# Fitting a minibinder to an Asp23/Gls24 stress protein

An arginine juts from a helix on this target, offering a positive charge beside an exposed strand edge and a small hydrophobic patch. The target is an Asp23/Gls24 family envelope stress response protein from Actinomycetota, possibly just one domain of it, and the binder is a 66-residue miniprotein. Nothing here has been tested at the bench: all structures and binding effects are model predictions.

Target sequence: MSDQLVITEPEGTVCVPAATLARIVVRAAERADGARVRRPRRGVDVEVAGGSATVTLRLAARYGTVLPQLAEEVQGHVASALEQMCGVEVRSVDLAIEELV

Starting binder: MSIVEKYLKNGYAVPFKSEKEMEEVLKKLGISPEDFITYEDKDGTILLILLEEELYEKVKKEKESQ

Predicted complex (target, then binder):
Amino acid sequence: MSDQLVITEPEGTVCVPAATLARIVVRAAERADGARVRRPRRGVDVEVAGGSATVTLRLAARYGTVLPQLAEEVQGHVASALEQMCGVEVRSVDLAIEELV
Amino acid sequence: MSIVEKYLKNGYAVPFKSEKEMEEVLKKLGISPEDFITYEDKDGTILLILLEEELYEKVKKEKESQ
């Protein structure tokens, strides 16, 4: 269970591996101009419980970026991607901007 | 729209008769868990849904070679 998200529907079961969830989140976050998820993979953590997801992201932001606006964009993109592709409600997207580049 | 339909719209599905058959193909081709999702219906049919067209073509070719 910790290795994948399991989505049960009347017709069958969808399994999304944890690595796939992380990929979805990273791609969504990096759609925000000026945001990079920190590498290696410790820059993203997705916890799913009871149909809700909590996302933790460690970001590098481009120097000169308006950080509150960047954070809102990242949070929005990540929440939208998880809801649309995985059907989970996003409880929170917790960001840490750890580097300016 | 169901979750499966969303993935089929954005991905490429290959059916398998069993999870063991699917895992053998994935291991042989070296396909990473980050590149797919699986769906199992009530009848036991397993759909491997690949997120890249190139990977889908490789899996289709490998399955056809059996």

The arginine is the target's Arg23, and the binder's Glu34, Asp35 and Glu52 gather around it. The binder's second strand pairs with the target strand bearing Thr13 and Cys15, while its first helix rests against the target's Val14, Gln84 and Met85. Each mutant is built on the current lead, initially this design, and compared with it.

## 1. I37E/E40M

I37E/E40M is predicted to destabilize the complex severely, and the model cannot place the mutant reliably. In the lead, the binder's Ile37 packs against the target's Val16 and Thr20, while Glu40 pairs through its backbone with Thr13. Burying a charge at position 37 is a plausible cause, though the methionine may contribute.

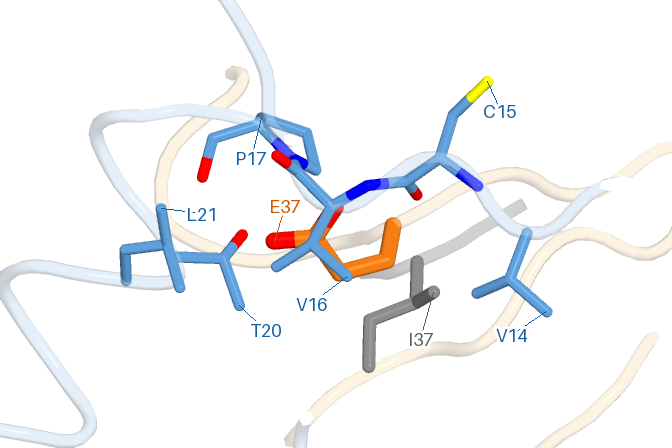
I37E overlaid on the earlier design's pose near target Val16 and Thr20, with the old side chain gray, the new one orange and target residues blue. Each close-up shows one of several predicted models, with close polar atoms joined by dashes; the text goes by what most predictions agree on, which may be fewer bonds.

## 2. D35N/F36Y

With D35N/F36Y, computed binding holds steady. The binder's loop residue 35 trades a salt bridge with the target's Arg23 for a hydrogen bond, and Glu52 loses its bridge to Arg27. Tyr36 keeps phenylalanine's packing on the target's Pro17 and its backbone bond to Thr20. Neither substitution is kept.

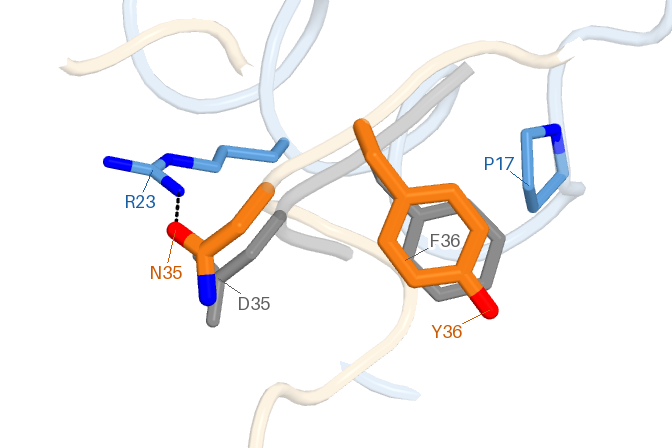
D35N and F36Y beside target Pro17 and Arg23.

## 3. E24R/E52D

E24R/E52D leaves predicted stability essentially unchanged, so the lead stays. Position 24, in the binder's second helix, has no lasting target contact either way. Glu52 bridges the target's Arg23 and Arg27, whereas the shorter aspartate only grazes Arg23. Those salt bridges seem dispensable here.

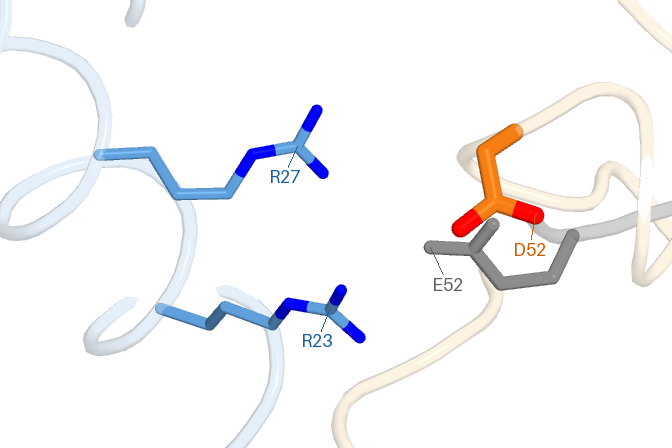
E52D near target Arg23 and Arg27.

## 4. E34L/L51M

Computed binding goes down with E34L/L51M, and no dependable pose emerges. The binder's Glu34 lies against the target's Ala19 and Arg23 and forms a salt bridge with Arg41, which leucine cannot do. Leu51 only brushes the target's Thr20, making position 34 the likelier culprit.

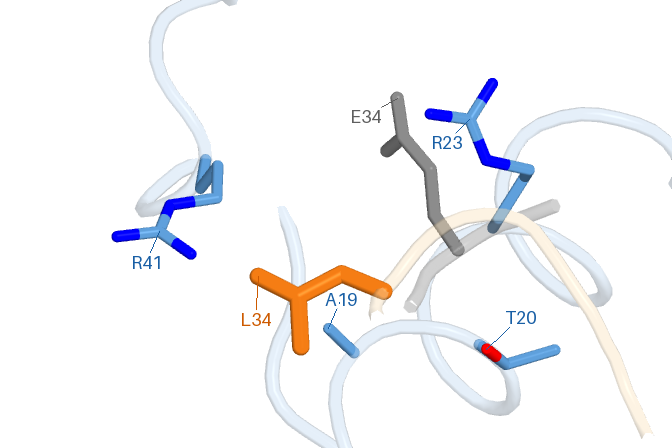
E34L among target Ala19, Arg23 and Arg41.

## 5. K6E/I37K

K6E/I37K is predicted to destabilize the complex, leaving the binder's placement uncertain. In the lead, Lys6 on the first helix packs on the target's Gln84 and hydrogen-bonds to its backbone. Glutamate lacks that donor, and lysine at 37 again brings a charge toward the target's Val16. Either could be responsible.

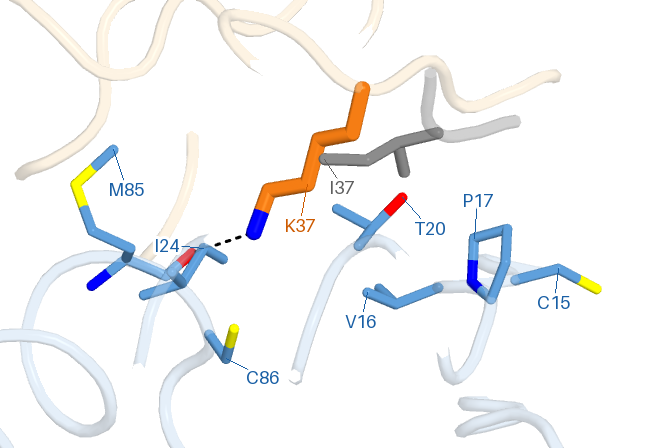
I37K near target Val16, Thr20 and Met85.

## 6. E34D/D41E

For E34D/D41E, computed binding falls and the pose is again unresolved. Both charges survive, but aspartate at 34 may be too short to lie along the target's Arg23 and reach Arg41. The binder's Asp41 scarcely meets the target's Glu11 and Gly12, though lengthening it could also matter.

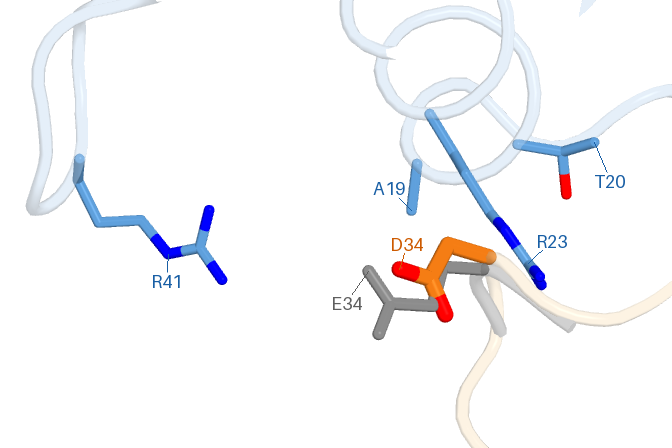
E34D beside target Ala19, Arg23 and Arg41.

## 7. I3M/E40T

I3M/E40T is predicted to stabilize the complex greatly and becomes the current lead. The binder's Ile3 packed on the target's Ile7, Glu9 and Val14, while Met3 just skims Glu11 and Gly87. Thr40 keeps the backbone pairing with Thr13. Elsewhere, the binder's Ile37 gains packing on Met85, Leu51 settles on Thr20 and Glu34 bridges to Arg23, although the Lys6 bond and Glu34's backbone bond disappear.

The substituted residues' own contacts do not explain the gain. Threonine favors strands and may steady the pairing, but neither substitution is tested alone.

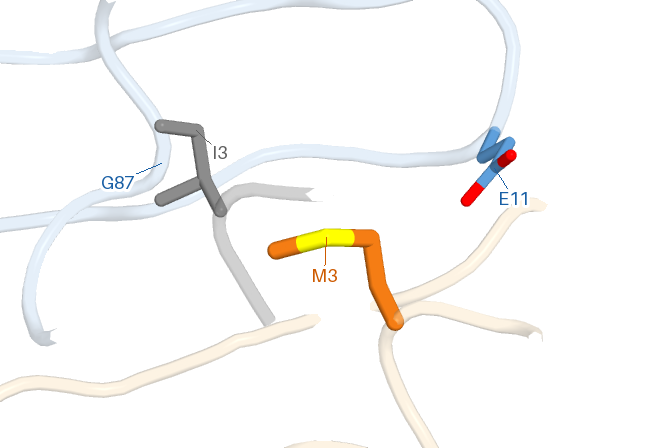
I3M near target Glu11 and Gly87, with the old binder overlaid on the new pose.

## 8. K42A/E52H

K42A/E52H lowers computed binding. In the loop after the binder's strand, Ala42 retains the backbone bond to the target's Glu11 but loses lysine's packing on Pro10 and Glu11. His52 replaces the salt bridges with a hydrogen bond and packing on Arg27. Since Glu52's bridges proved expendable earlier, the missing lysine may matter more.

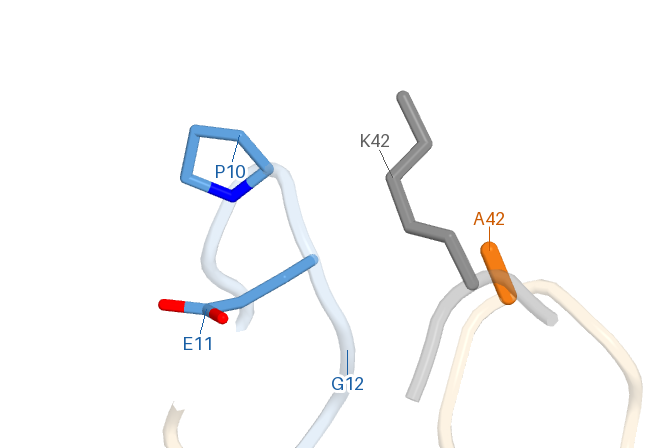
K42A beside target Pro10 and Glu11.

## 9. F36Y

F36Y alone makes no real difference to predicted stability and is set aside. Both residues bond to the target's Thr20 through the binder's backbone, so the extra hydroxyl appears to add nothing.

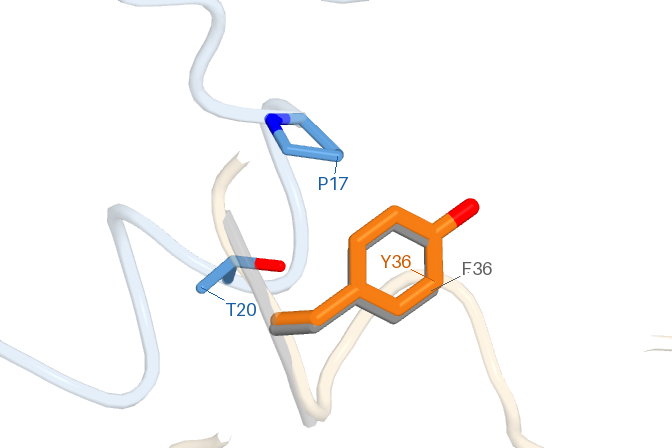
F36Y near target Pro17 and Thr20.

## 10. P33D

Computed binding goes up with P33D, which joins the current lead. This binder loop residue keeps its backbone bond to the target's Thr20 and adds a backbone-to-backbone one. Glu34 regains its backbone bond to Arg23 and Phe36 packs on Pro17, while Glu34's bridge to Arg23 and Ile37's packing on Thr20 lapse. Aspartate probably lets the loop sit better against the start of the target helix, where a negative charge is generally welcome.

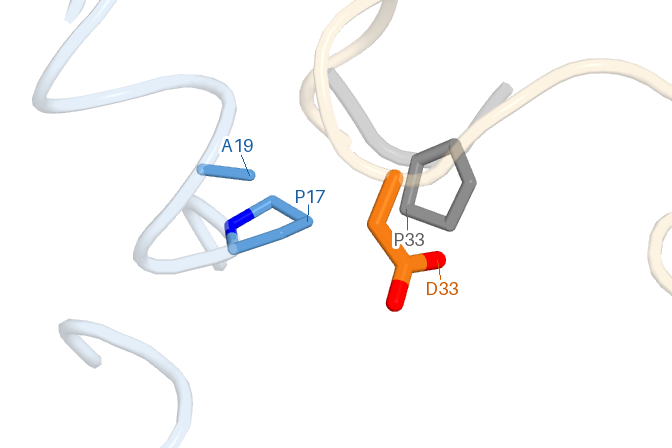
P33D beside target Pro17 and Ala19.

## 11. D41L/E52M

D41L/E52M is predicted to neither stabilize nor destabilize the complex, and is not retained. The binder's Leu41 stays as peripheral as the aspartate, and Met52 makes only glancing contact with the target's Arg23 and Arg27. Met3 gains packing on the target's Glu9 and Cys86, perhaps offsetting the lost salt bridges and the bonds that Tyr39 and Lys42 no longer make to Glu11.

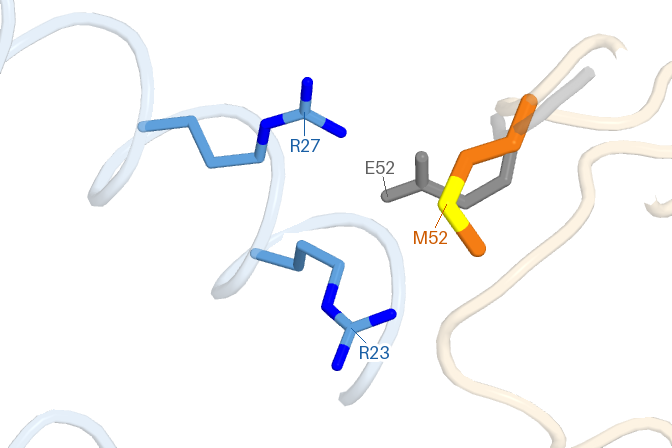
E52M near target Arg23 and Arg27.

## 12. D33A/E52N

With D33A/E52N, computed binding drops. The binder's Ala33 loses the backbone-to-backbone bond with the target's Thr20, and Asn52 has no persistent contact. The Glu34 and Phe36 contacts that arrived with Asp33 vanish too. This suggests that aspartate offers more than the mere removal of proline, though position 52 may share the blame.

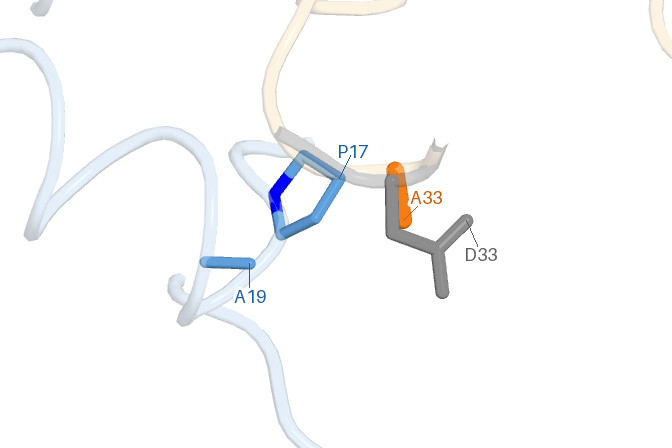
D33A beside target Pro17 and Ala19.

## 13. Y7F/K42R

Y7F/K42R is predicted to destabilize the complex sharply. The binder's Tyr7, on the first helix, hydrogen-bonds to the backbone of the target's Met85. Phenylalanine packs on Val16, Ile24 and Met85 but cannot make that bond. Arg42 preserves lysine's contacts with Glu11, so suspicion falls on the missing hydroxyl.

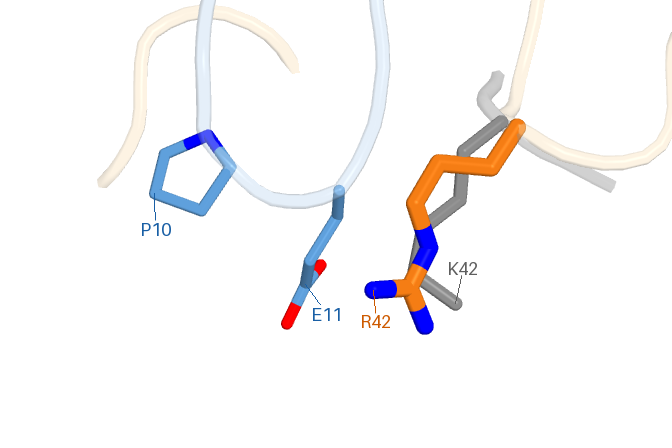
K42R near target Pro10 and Glu11, with the old binder overlaid on the new pose.

## 14. E34I/E52D

Computed binding declines with E34I/E52D. The binder's Ile34 still packs on the target's Ala19 but loses both the packing and the backbone bond with Arg23. Asp52 hardly reaches that arginine either. E52D was tolerated before, which points toward position 34, or toward loosening both contacts at once.

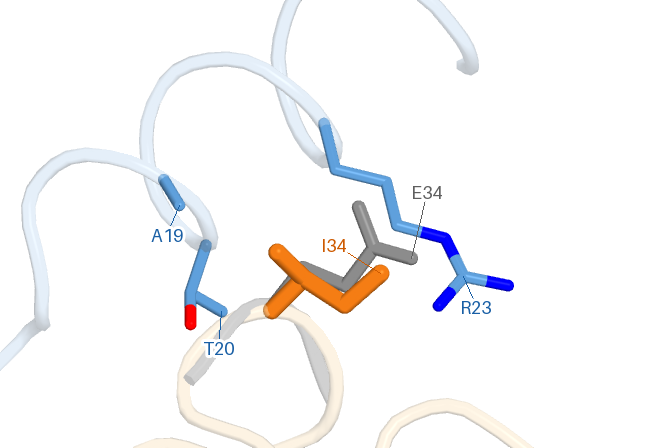
E34I among target Ala19, Thr20 and Arg23.

## 15. D35N/D41Y

D35N/D41Y is predicted to stabilize the complex, and both substitutions enter the current lead. The binder's Asn35 again swaps a salt bridge to the target's Arg23 for a hydrogen bond, and Tyr41 remains at the fringe of Glu11 and Gly12. Further away, Met3 gains packing on Glu9 and Val14 and a backbone bond to Glu9, while Tyr39 loses its bond to Glu11.

D35N brought no gain alongside F36Y, so Tyr41 may be helping indirectly. Removing an acid near Glu11 is unlikely to be the whole answer, since the mutant carrying D41L showed no gain.

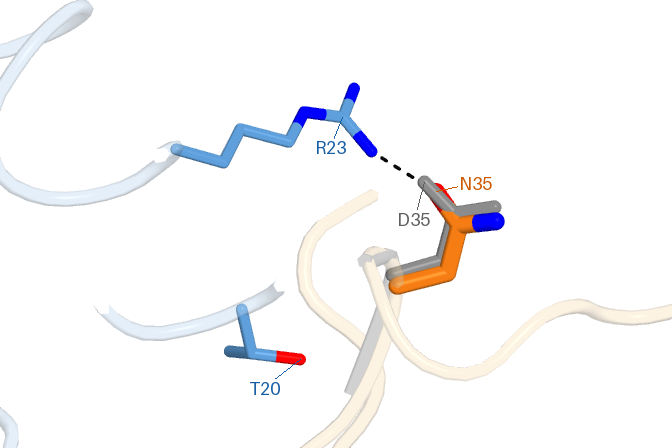
D35N beside target Thr20 and Arg23.

## 16. Y7F/E34P

Y7F/E34P sends computed binding far down. The binder's Phe7 packs on the target's Val14 and Met85, but the hydrogen bond is missing once more. Pro34 gives up Ala19 and Arg23 and merely brushes Pro17, while neighboring Asp33 loses its backbone-to-backbone bond with Thr20. Both the helix anchor and the loop appear disturbed.

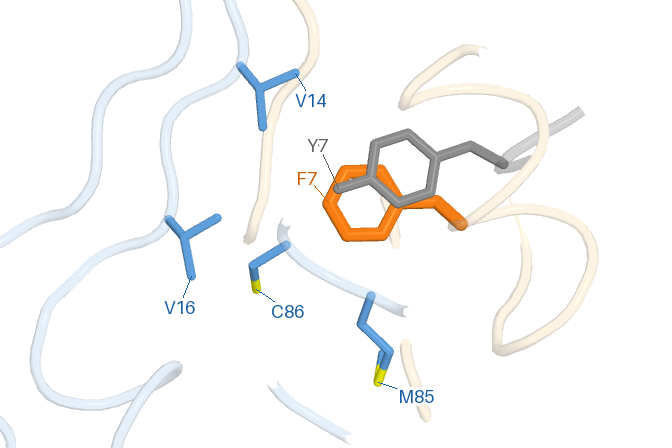
Y7F near target Val14, Val16 and Met85.

## What this target wants

The best design is mutant 15, which carries I3M/P33D/D35N/E40T/D41Y and is predicted to bind far better than the start, with a confidently modelled interface.

Final binder: MSMVEKYLKNGYAVPFKSEKEMEEVLKKLGISDENFITYTYKDGTILLILLEEELYEKVKKEKESQ

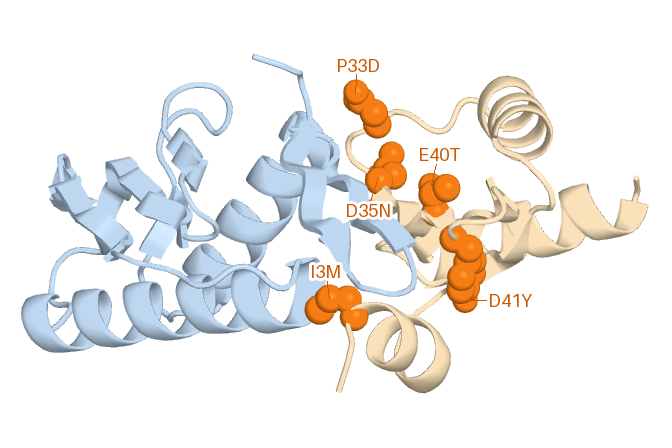
The final complex, with the target pale blue, the binder pale orange and side chains that differ from the start as orange spheres.

The predictions favor a binder strand that pairs with the target's edge, through Thr38 to Cys15, Thr40 to Thr13 and Lys42 to Glu11. Along it, Tyr39 covers the target's Glu11 to Val14, hydrophobic Ile37 sits on Val16, and a long side chain at 42 rests on Glu11. On the binder's first helix, they favor Met3 packed between the target's Glu9, Val14 and Met85 to Gly87, with Tyr7 offering its hydroxyl to the Met85 backbone.

Facing the target's Thr20 and Arg23, the favored binder loop has aspartate at 33, glutamate at 34 and a hydrogen-bonding side chain at 35. Salt bridges from 35 and 52 appear negotiable, and position 36 accepts phenylalanine or tyrosine. The predictions argue against charging position 37, removing the Tyr7 hydroxyl or replacing Glu34, although each of those warnings comes from mutants with a second substitution.